# Replacing side chains in a nanobody against TrpR YerC/YecD

The most distinctive residue at this site on TrpR YerC/YecD, from Oscillospiraceae, is a helical arginine that meets all three binding loops of the starting nanobody. All structures and outcomes here are computed rather than measured, so real binding may differ.

Target sequence: MIDRIKDSNTDKLAAGIVCIRTVEEAYRFLSDLCTISEITEMSKRLTAAEMLREGNTYNEIAEKTHLSTATITRVNRALRYGSDGYSMVLDRIGK

Starting nanobody: QVQLVESGGGLVQAGGSLRLSCAASGSISDIYSDGWYRQAPGKQRELVATIYRSGGTYYADSVKGRFTISRDNAKNTVYLQMNSLKPEDTAVYYCRHRQFGGERVATYWGQGTQVTVSS

The predicted pose of the binder on its target:
Amino acid sequence: MIDRIKDSNTDKLAAGIVCIRTVEEAYRFLSDLCTISEITEMSKRLTAAEMLREGNTYNEIAEKTHLSTATITRVNRALRYGSDGYSMVLDRIGK
Amino acid sequence: QVQLVESGGGLVQAGGSLRLSCAASGSISDIYSDGWYRQAPGKQRELVATIYRSGGTYYADSVKGRFTISRDNAKNTVYLQMNSLKPEDTAVYYCRHRQFGGERVATYWGQGTQVTVSS
């Protein structure tokens, strides 16, 4: 997966993310880069990953986040078979 | 369904070393991650180190370079090697085991083992 998305442009995006040092800087970058809908969707997926790690059911997650079952399944597959990205971030922010 | 037993805690002088072990038994399934947490009196439990399914690791800033997490899959045992111990490392250390149980992640905690670092 990572090899399929890497190029000079996506490397630049990743470097931009890594240079952010504060929540305020993250909000500034996300608000310029993304629509409100895109930010909301990403935040819901992170919440779903957190809830899955806590043992919540798909129904509980759907009720809290309003994500589709298909999206929740995709998040769960990333947790199970992905690159540990959700896990690493959630651990670092104390969740 | 899964039982975790920590061992290796005790009293040690500052600068010393300890190795914690956490043996898992019972219905072990697809491992999600294993970790070590610690809790000092009157403080919240904090993450010390995690080892992921991929073999990747995470360490809290306060322990980087001093602690090493590892896992022996044949023994279903996770270890925390603690070197250059400081009085502020004094806490009850808990191992946490997470595995997949069907669609959901199941989380198990050990009973805790006391680590006391004297100055």
């Amino acid at each position: 997966m990572i090899d399929r998305i890497k190029d000079s442009n996506t490397d630049k995006l990743a470097a931009g993310i890594v240079c952010i040092r504060t929540v305020e800087e993250a909000y500034r970058f996300l608000s310029d880069l993304c629509t409100i809908s895109e930010i909301t969707e990403m935040s819901k997926r992170l919440t779903a990953a957190e809830m899955l790690r806590e043992g919540n059911t798909y129904n509980e997650i759907a009720e809290k986040t309003h994500l589709s079952t298909a999206t929740i399944t995709r998040v769960n597959r990333a947790l199970r078979y992905g690159s540990d990205g959700y896990s690493m971030v959630l651990d670092r922010i104390g969740k | 369904q899964v039982q975790l037993v920590e061992s290796g805690g005790g009293l040690v002088q500052a600068g010393g070393s300890l190795r914690l072990s956490c043996a898992a038994s019972g219905s072990i399934s697809d491992i999600y991650s294993d970790g070590w947490y610690r809790q000092a009196p009157g403080k919240q439990r904090e993450l010390v180190a995690t080892i992921y399914r991929s073999g990747g690791t995470y360490y809290a800033d306060s322990v980087k370079g001093r602690f090493t997490i590892s896992r022996d899959n044949a023994k279903n045992t996770v270890y925390l090697q603690m070197n250059s111990l400081k009085p502020e490392d004094t806490a009850v250390y808990y191992c946490r085991h997470r595995q997949f149980g069907g669609e959901r992640v199941a989380t198990y905690w050990g009973q805790g083992t006391q680590v006391t670092v004297s100055s």

Numbering is sequential along each chain, with no antibody scheme. That arginine is target Arg80, which forms a salt bridge with binder Asp30 in CDR1, accepts a hydrogen bond to its backbone from binder Arg53 in CDR2, and lies against binder Phe100 in CDR3. Both chains have an Arg53 and a Tyr58, so watch the labels. Every replacement is in the binder, and each variant is built on the running best.

## Y32D/T50K/R104V

The predicted verdict on Y32D/T50K/R104V is greatly reduced binding. Binder Tyr32 in CDR1 originally rests on target Arg53 and Leu79 and hydrogen-bonds to target Ser87. Framework Thr50 grazes target Asp91, and CDR3 Arg104 bonds to the backbone of target Gly55. The variant cannot be placed reliably. Losing the ring and those bonds is a plausible cause, but no single replacement can be blamed.

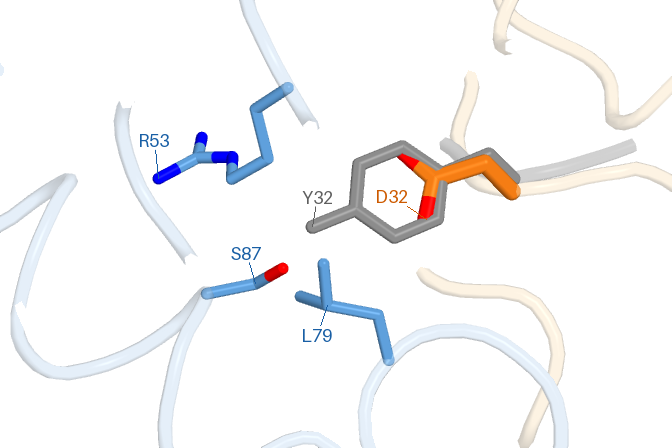
Y32D beside target Arg53, Leu79 and Ser87, with the old side chain gray, the new one orange and target residues blue. Dashes in these pictures mark polar contacts in a single prediction; only those that persist from model to model count as bonds in the text.

## D30A/R98W/F100D

Model output for D30A/R98W/F100D: severely impaired binding. The replacements remove both the salt bridge and the aromatic packing at target Arg80, while tryptophan replaces CDR3 Arg98 near target Arg53. No dependable complex emerges, so the new contacts are unknown.

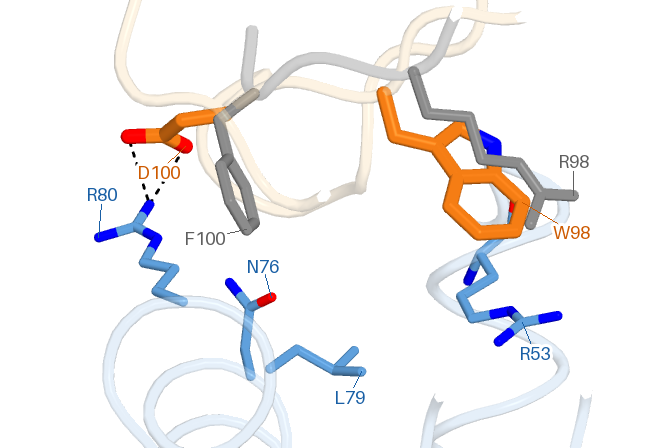
F100D and R98W with target Arg53, Asn76, Leu79 and Arg80.

## S54R

With S54R included, the binder should track the running best closely. Ser54 in CDR2 hydrogen-bonds to target Asp84, whereas arginine bonds to the backbone of target Gly82 and lies along that loop through Asp84. It looks like an even trade, and the starting design stays.

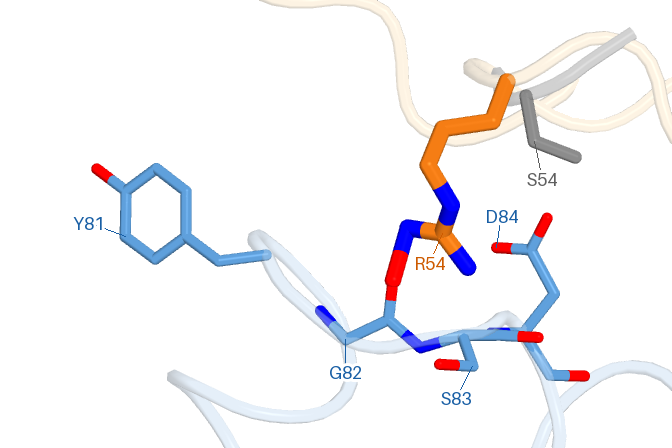
S54R beside target Tyr81, Gly82, Ser83 and Asp84.

## R53W/R104Y/V105M

When R53W/R104Y/V105M is applied, binding is predicted to weaken sharply. The two binder arginines had bonded to the target backbone at Arg80 and Gly55, and CDR3 Val105 had rested on target Leu52 and Arg53. Aromatic rings may be unable to reproduce those bonds, though there is no trustworthy pose to check.

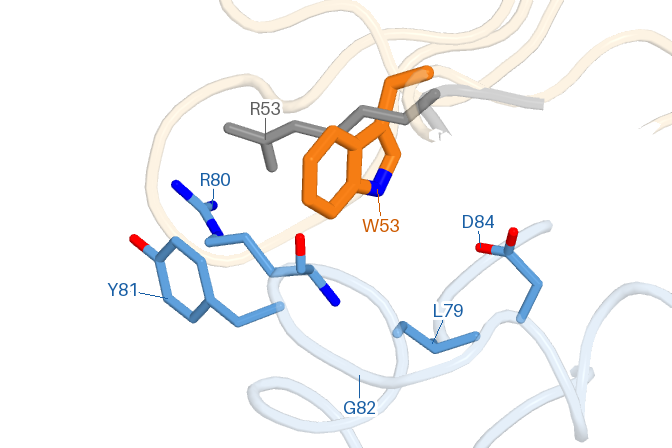
R53W near target Leu79, Arg80, Tyr81, Gly82 and Asp84.

## V105I

V105I leaves the nanobody a stronger predicted binder and is carried forward. Isoleucine touches the same target residues as valine, Leu52 and Arg53, and its extra carbon probably fills the space better while keeping the branched shape. Elsewhere, binder Tyr32 gains a hydrogen bond to target Arg53, and binder Arg53 comes near the like charge of target Arg80.

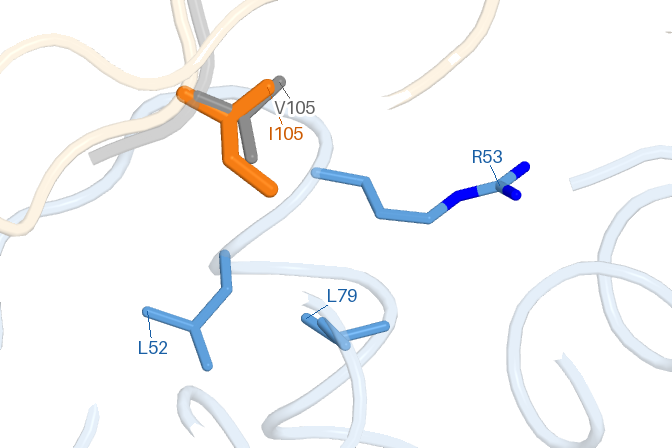
V105I with target Leu52, Arg53 and Leu79.

## S54R/G56S/A106V

The computed verdict on S54R/G56S/A106V is essentially unchanged binding, so it is not kept. Binder position 54 swaps its bond to target Asp84 for one to the Gly82 backbone, and the new Ser56 in CDR2 takes over at Asp84. CDR3 position 106 makes no lasting contact as either alanine or valine.

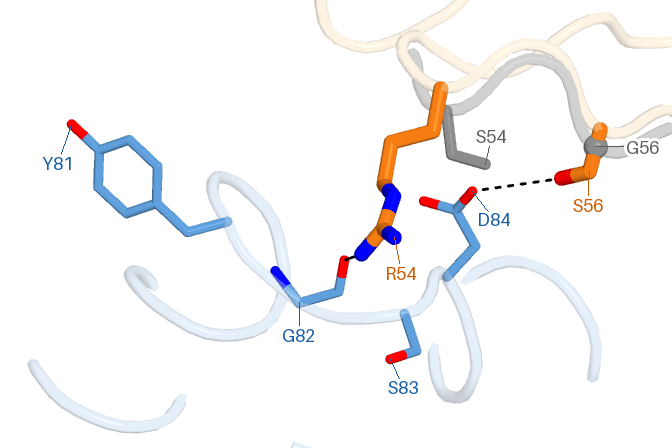
S54R and G56S beside target Tyr81, Gly82, Ser83 and Asp84.

## Y58W/F100W/I105M

For Y58W/F100W/I105M, the model reports impaired binding. Binder Trp100 adds target Asn76 to its position's contacts with Leu79 and Arg80. However, Trp58 in CDR2 keeps target Arg92 but loses Asp91, and binder Met105 keeps target Arg53 but loses Leu52. Binder Tyr52 also stops packing against target Asp91. The lost packing may outweigh the gains, which include a salt bridge from binder Arg96 to that aspartate.

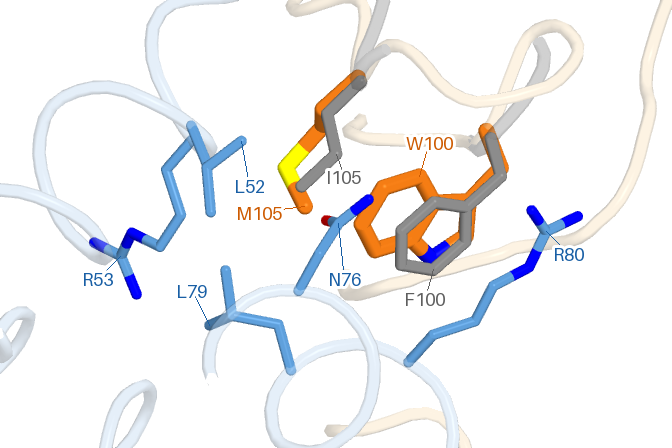
F100W and I105M with target Leu52, Arg53, Asn76, Leu79 and Arg80.

## Y58R

As long as Y58R is included, the binder is expected to fall far short of the running best. Binder Tyr58 lies against target Asp91 and Arg92, and with arginine the model finds no convincing arrangement. Losing the flat ring while adding positive charge beside target Arg92 could explain this.

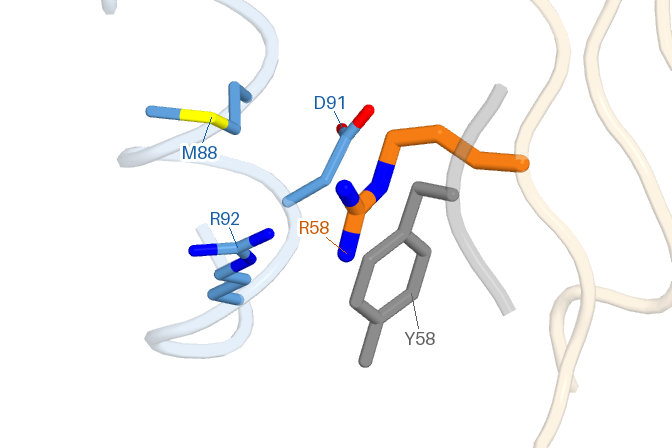
Y58R near target Met88, Asp91 and Arg92.

## R98F

When R98F is applied, modelled binding weakens greatly. Binder Arg98 sits close to target Arg53, so removing a like charge might seem helpful. Yet phenylalanine only brushes that residue, and binder Tyr32 loses its hydrogen bond to it. The binder's arginine may help organize the surrounding loops.

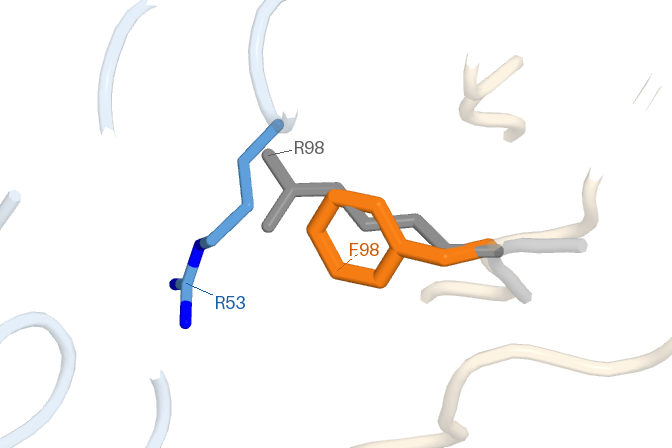
R98F beside target Arg53.

## T50Y

T50Y leaves the nanobody a much weaker predicted binder. Tyrosine packs against target Asp91, which threonine hardly reaches, but binder Tyr52 loses its own packing there. Binder Arg53 also loses its bond to target Arg80, and binder Phe100 leaves target Leu79. The bulky framework residue seems to disturb the wider fit.

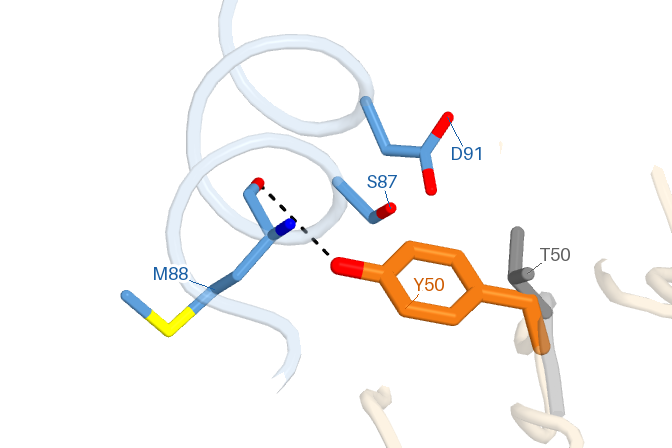
T50Y with target Ser87, Met88 and Asp91.

## G101L

The predicted verdict on G101L is improved binding, and it joins V105I in the running best. Neither glycine nor leucine holds a steady target contact at this CDR3 position, so contacts don't explain the gain. Reduced loop flexibility is one possibility.

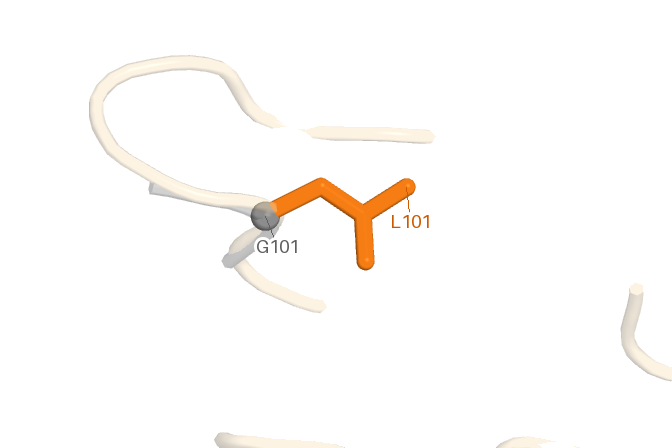
G101L, with no target residue near enough to be drawn.

## G56S

Model output for G56S: practically unaltered binding. Serine hydrogen-bonds to target Asp84, which glycine only skims. The bond may merely repay the cost of displacing water from both groups, and the running best stays as it is.

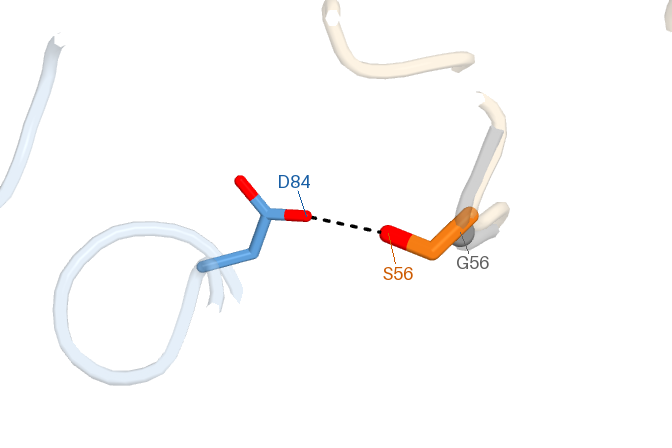
G56S beside target Asp84.

## D34E/E103N/I105V

With D34E/E103N/I105V included, the binder is predicted to underperform the running best. CDR1 position 34 has no steady target contact either way. CDR3 Asn103, like glutamate, rests on target Tyr58 and bonds through its own backbone to target Asn76. Binder Val105 still touches target Leu52 and Arg53. These contacts offer no explanation, and although undoing V105I is a reasonable suspect, this variant doesn't isolate it.

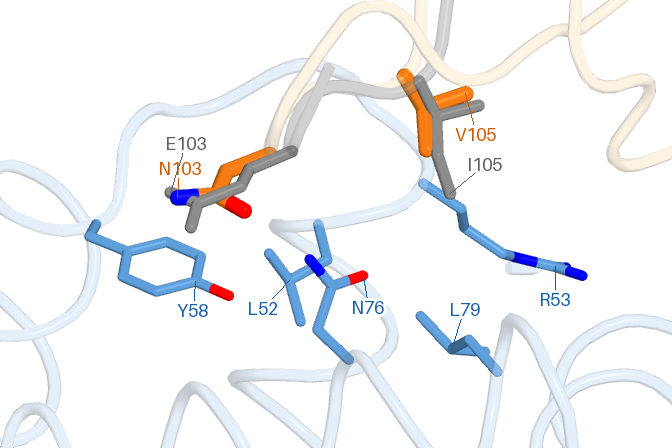
I105V and E103N with target Leu52, Arg53, Tyr58, Asn76 and Leu79.

## R104F

When R104F is applied, the grip on the target is expected to weaken. Phenylalanine preserves the packing that binder Arg104 now makes against target Thr57, but its side chain cannot donate a hydrogen bond to the backbone of target Gly55. That missing bond is the likely cost.

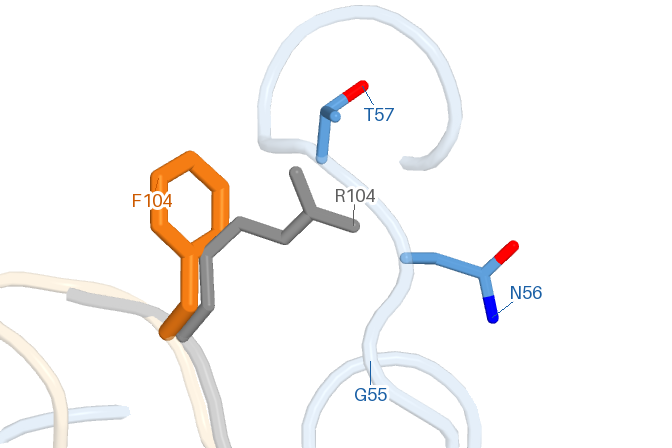
R104F beside target Gly55, Asn56 and Thr57.

## S54R on the G101L/V105I background

S54R leaves the nanobody about as good a binder in the prediction, and is not kept. Arginine gives up serine's bond to target Asp84 and bonds to the backbone of target Tyr81 and Gly82, apparently another balanced exchange.

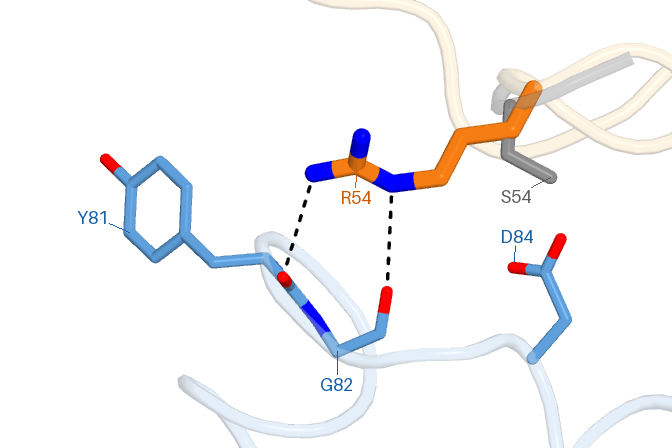
S54R with target Tyr81, Gly82 and Asp84.

## Y52H/R98M/R104V

The computed verdict on Y52H/R98M/R104V is reduced binding. Tyr52 in CDR2 spans target Asp84, Ser87 and Asp91 and hydrogen-bonds to the last, while the smaller histidine retains only Ser87. Binder Val104 loses the bond to target Gly55 and the packing against Thr57. Binder Met98 does settle against target Arg53, but that seems not to offset the losses.

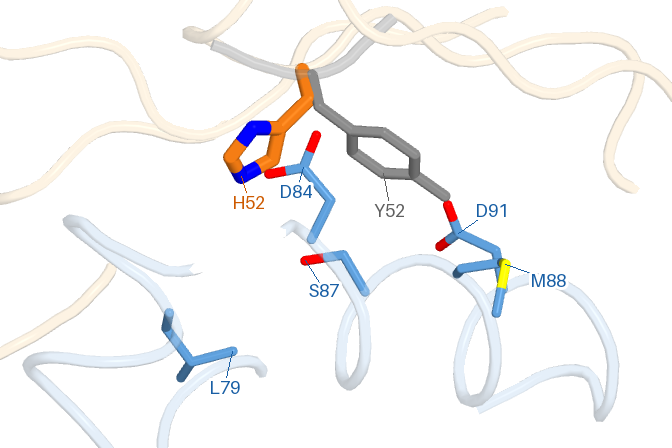
Y52H among target Leu79, Asp84, Ser87, Met88 and Asp91.

## T107A

For T107A, the model reports much the same binding. Thr107 in CDR3 only grazes target Arg53 and alanine makes no steady contact, so little appears to be at stake. The running best is unchanged.

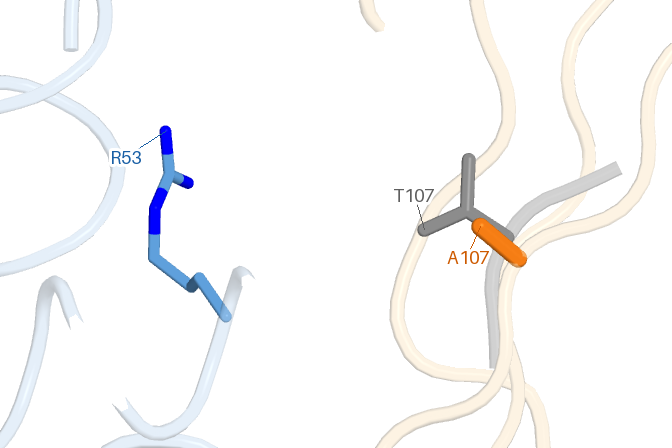
T107A near target Arg53.

## S54R/G56S/T107A

As long as S54R/G56S/T107A is included, the binder is predicted to outbind the running best, and all three replacements are carried forward. Binder Arg54 bonds to the backbone of target Gly82, while binder Ser56 supplies the bond to target Asp84 that Ser54 used to make. Position 107 loses its faint contact with target Arg53, binder Tyr52 gains a hydrogen bond to that arginine, and framework Leu47 comes off target Asp91.

None of the three helps alone, and S54R/G56S makes no clear difference alongside A106V on an earlier background. Small effects may be adding up, so the credit belongs to the combination.

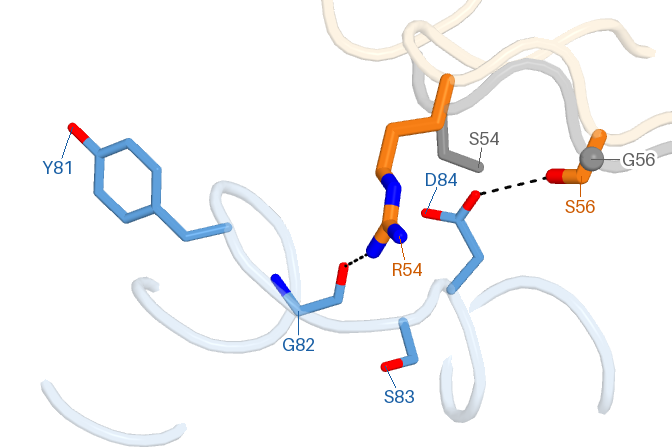
S54R and G56S with target Tyr81, Gly82, Ser83 and Asp84.

## Y32L

When Y32L is applied, predicted binding weakens. Leucine still touches target Arg53, but loses tyrosine's hydrogen bonds to target Arg53 and Ser87 and its packing against Leu79. Binder Tyr52 also loses its bond to target Arg53. Despite some new contacts elsewhere, a purely hydrophobic side chain seems insufficient here.

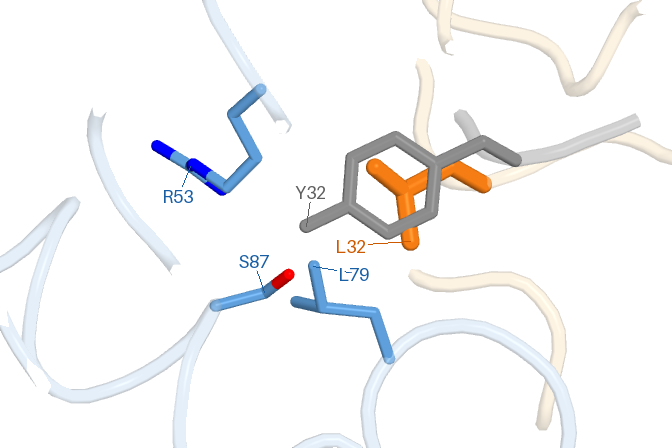
Y32L beside target Arg53, Leu79 and Ser87.

## S54R/G56S/G101L/V105I/T107A

The overall best design carries these five replacements and is predicted to bind far better than the starting nanobody, with a confidently modelled interface.

Final nanobody: QVQLVESGGGLVQAGGSLRLSCAASGSISDIYSDGWYRQAPGKQRELVATIYRRGSTYYADSVKGRFTISRDNAKNTVYLQMNSLKPEDTAVYYCRHRQFLGERIAAYWGQGTQVTVSS

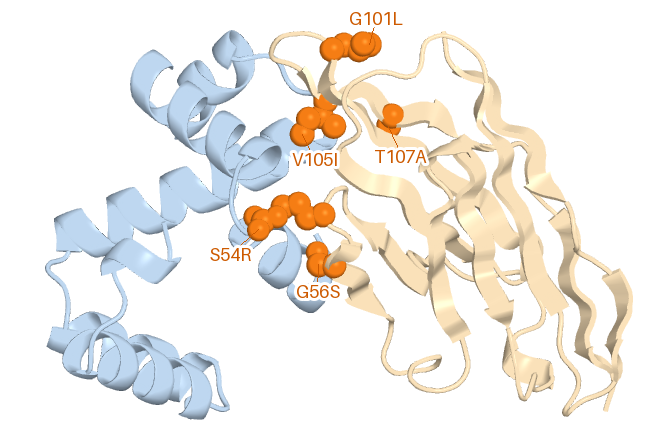
The whole final complex, with the target pale blue, the binder pale orange and side chains that differ from the start as orange spheres.

## What this target wants from a binder

The predictions favor tyrosines against the target's helices, where a ring can pack and a hydroxyl can hydrogen-bond. Binder Tyr32 serves target Arg53, Leu79 and Ser87, and binder Tyr58 covers target Asp91 and Arg92. Binder Tyr52 at target Asp91 also looks worth keeping, as do binder Asp30, Arg53 and Phe100 around target Arg80, although these are only changed in combinations.

In CDR3, the predictions favor branched isoleucine at 105 against target Leu52, arginine at 104 to reach the target backbone, and leucine over glycine at 101. In CDR2, they favor hydrogen-bond donors for target Gly82 and Asp84, but binder Arg54 and Ser56 show a gain only in the variant that also carries Ala107.

They argue against a bulky ring at binder position 50, against trading binder Tyr32 for leucine or Tyr58 for arginine, and against removing binder Arg98 just because it sits near a like charge.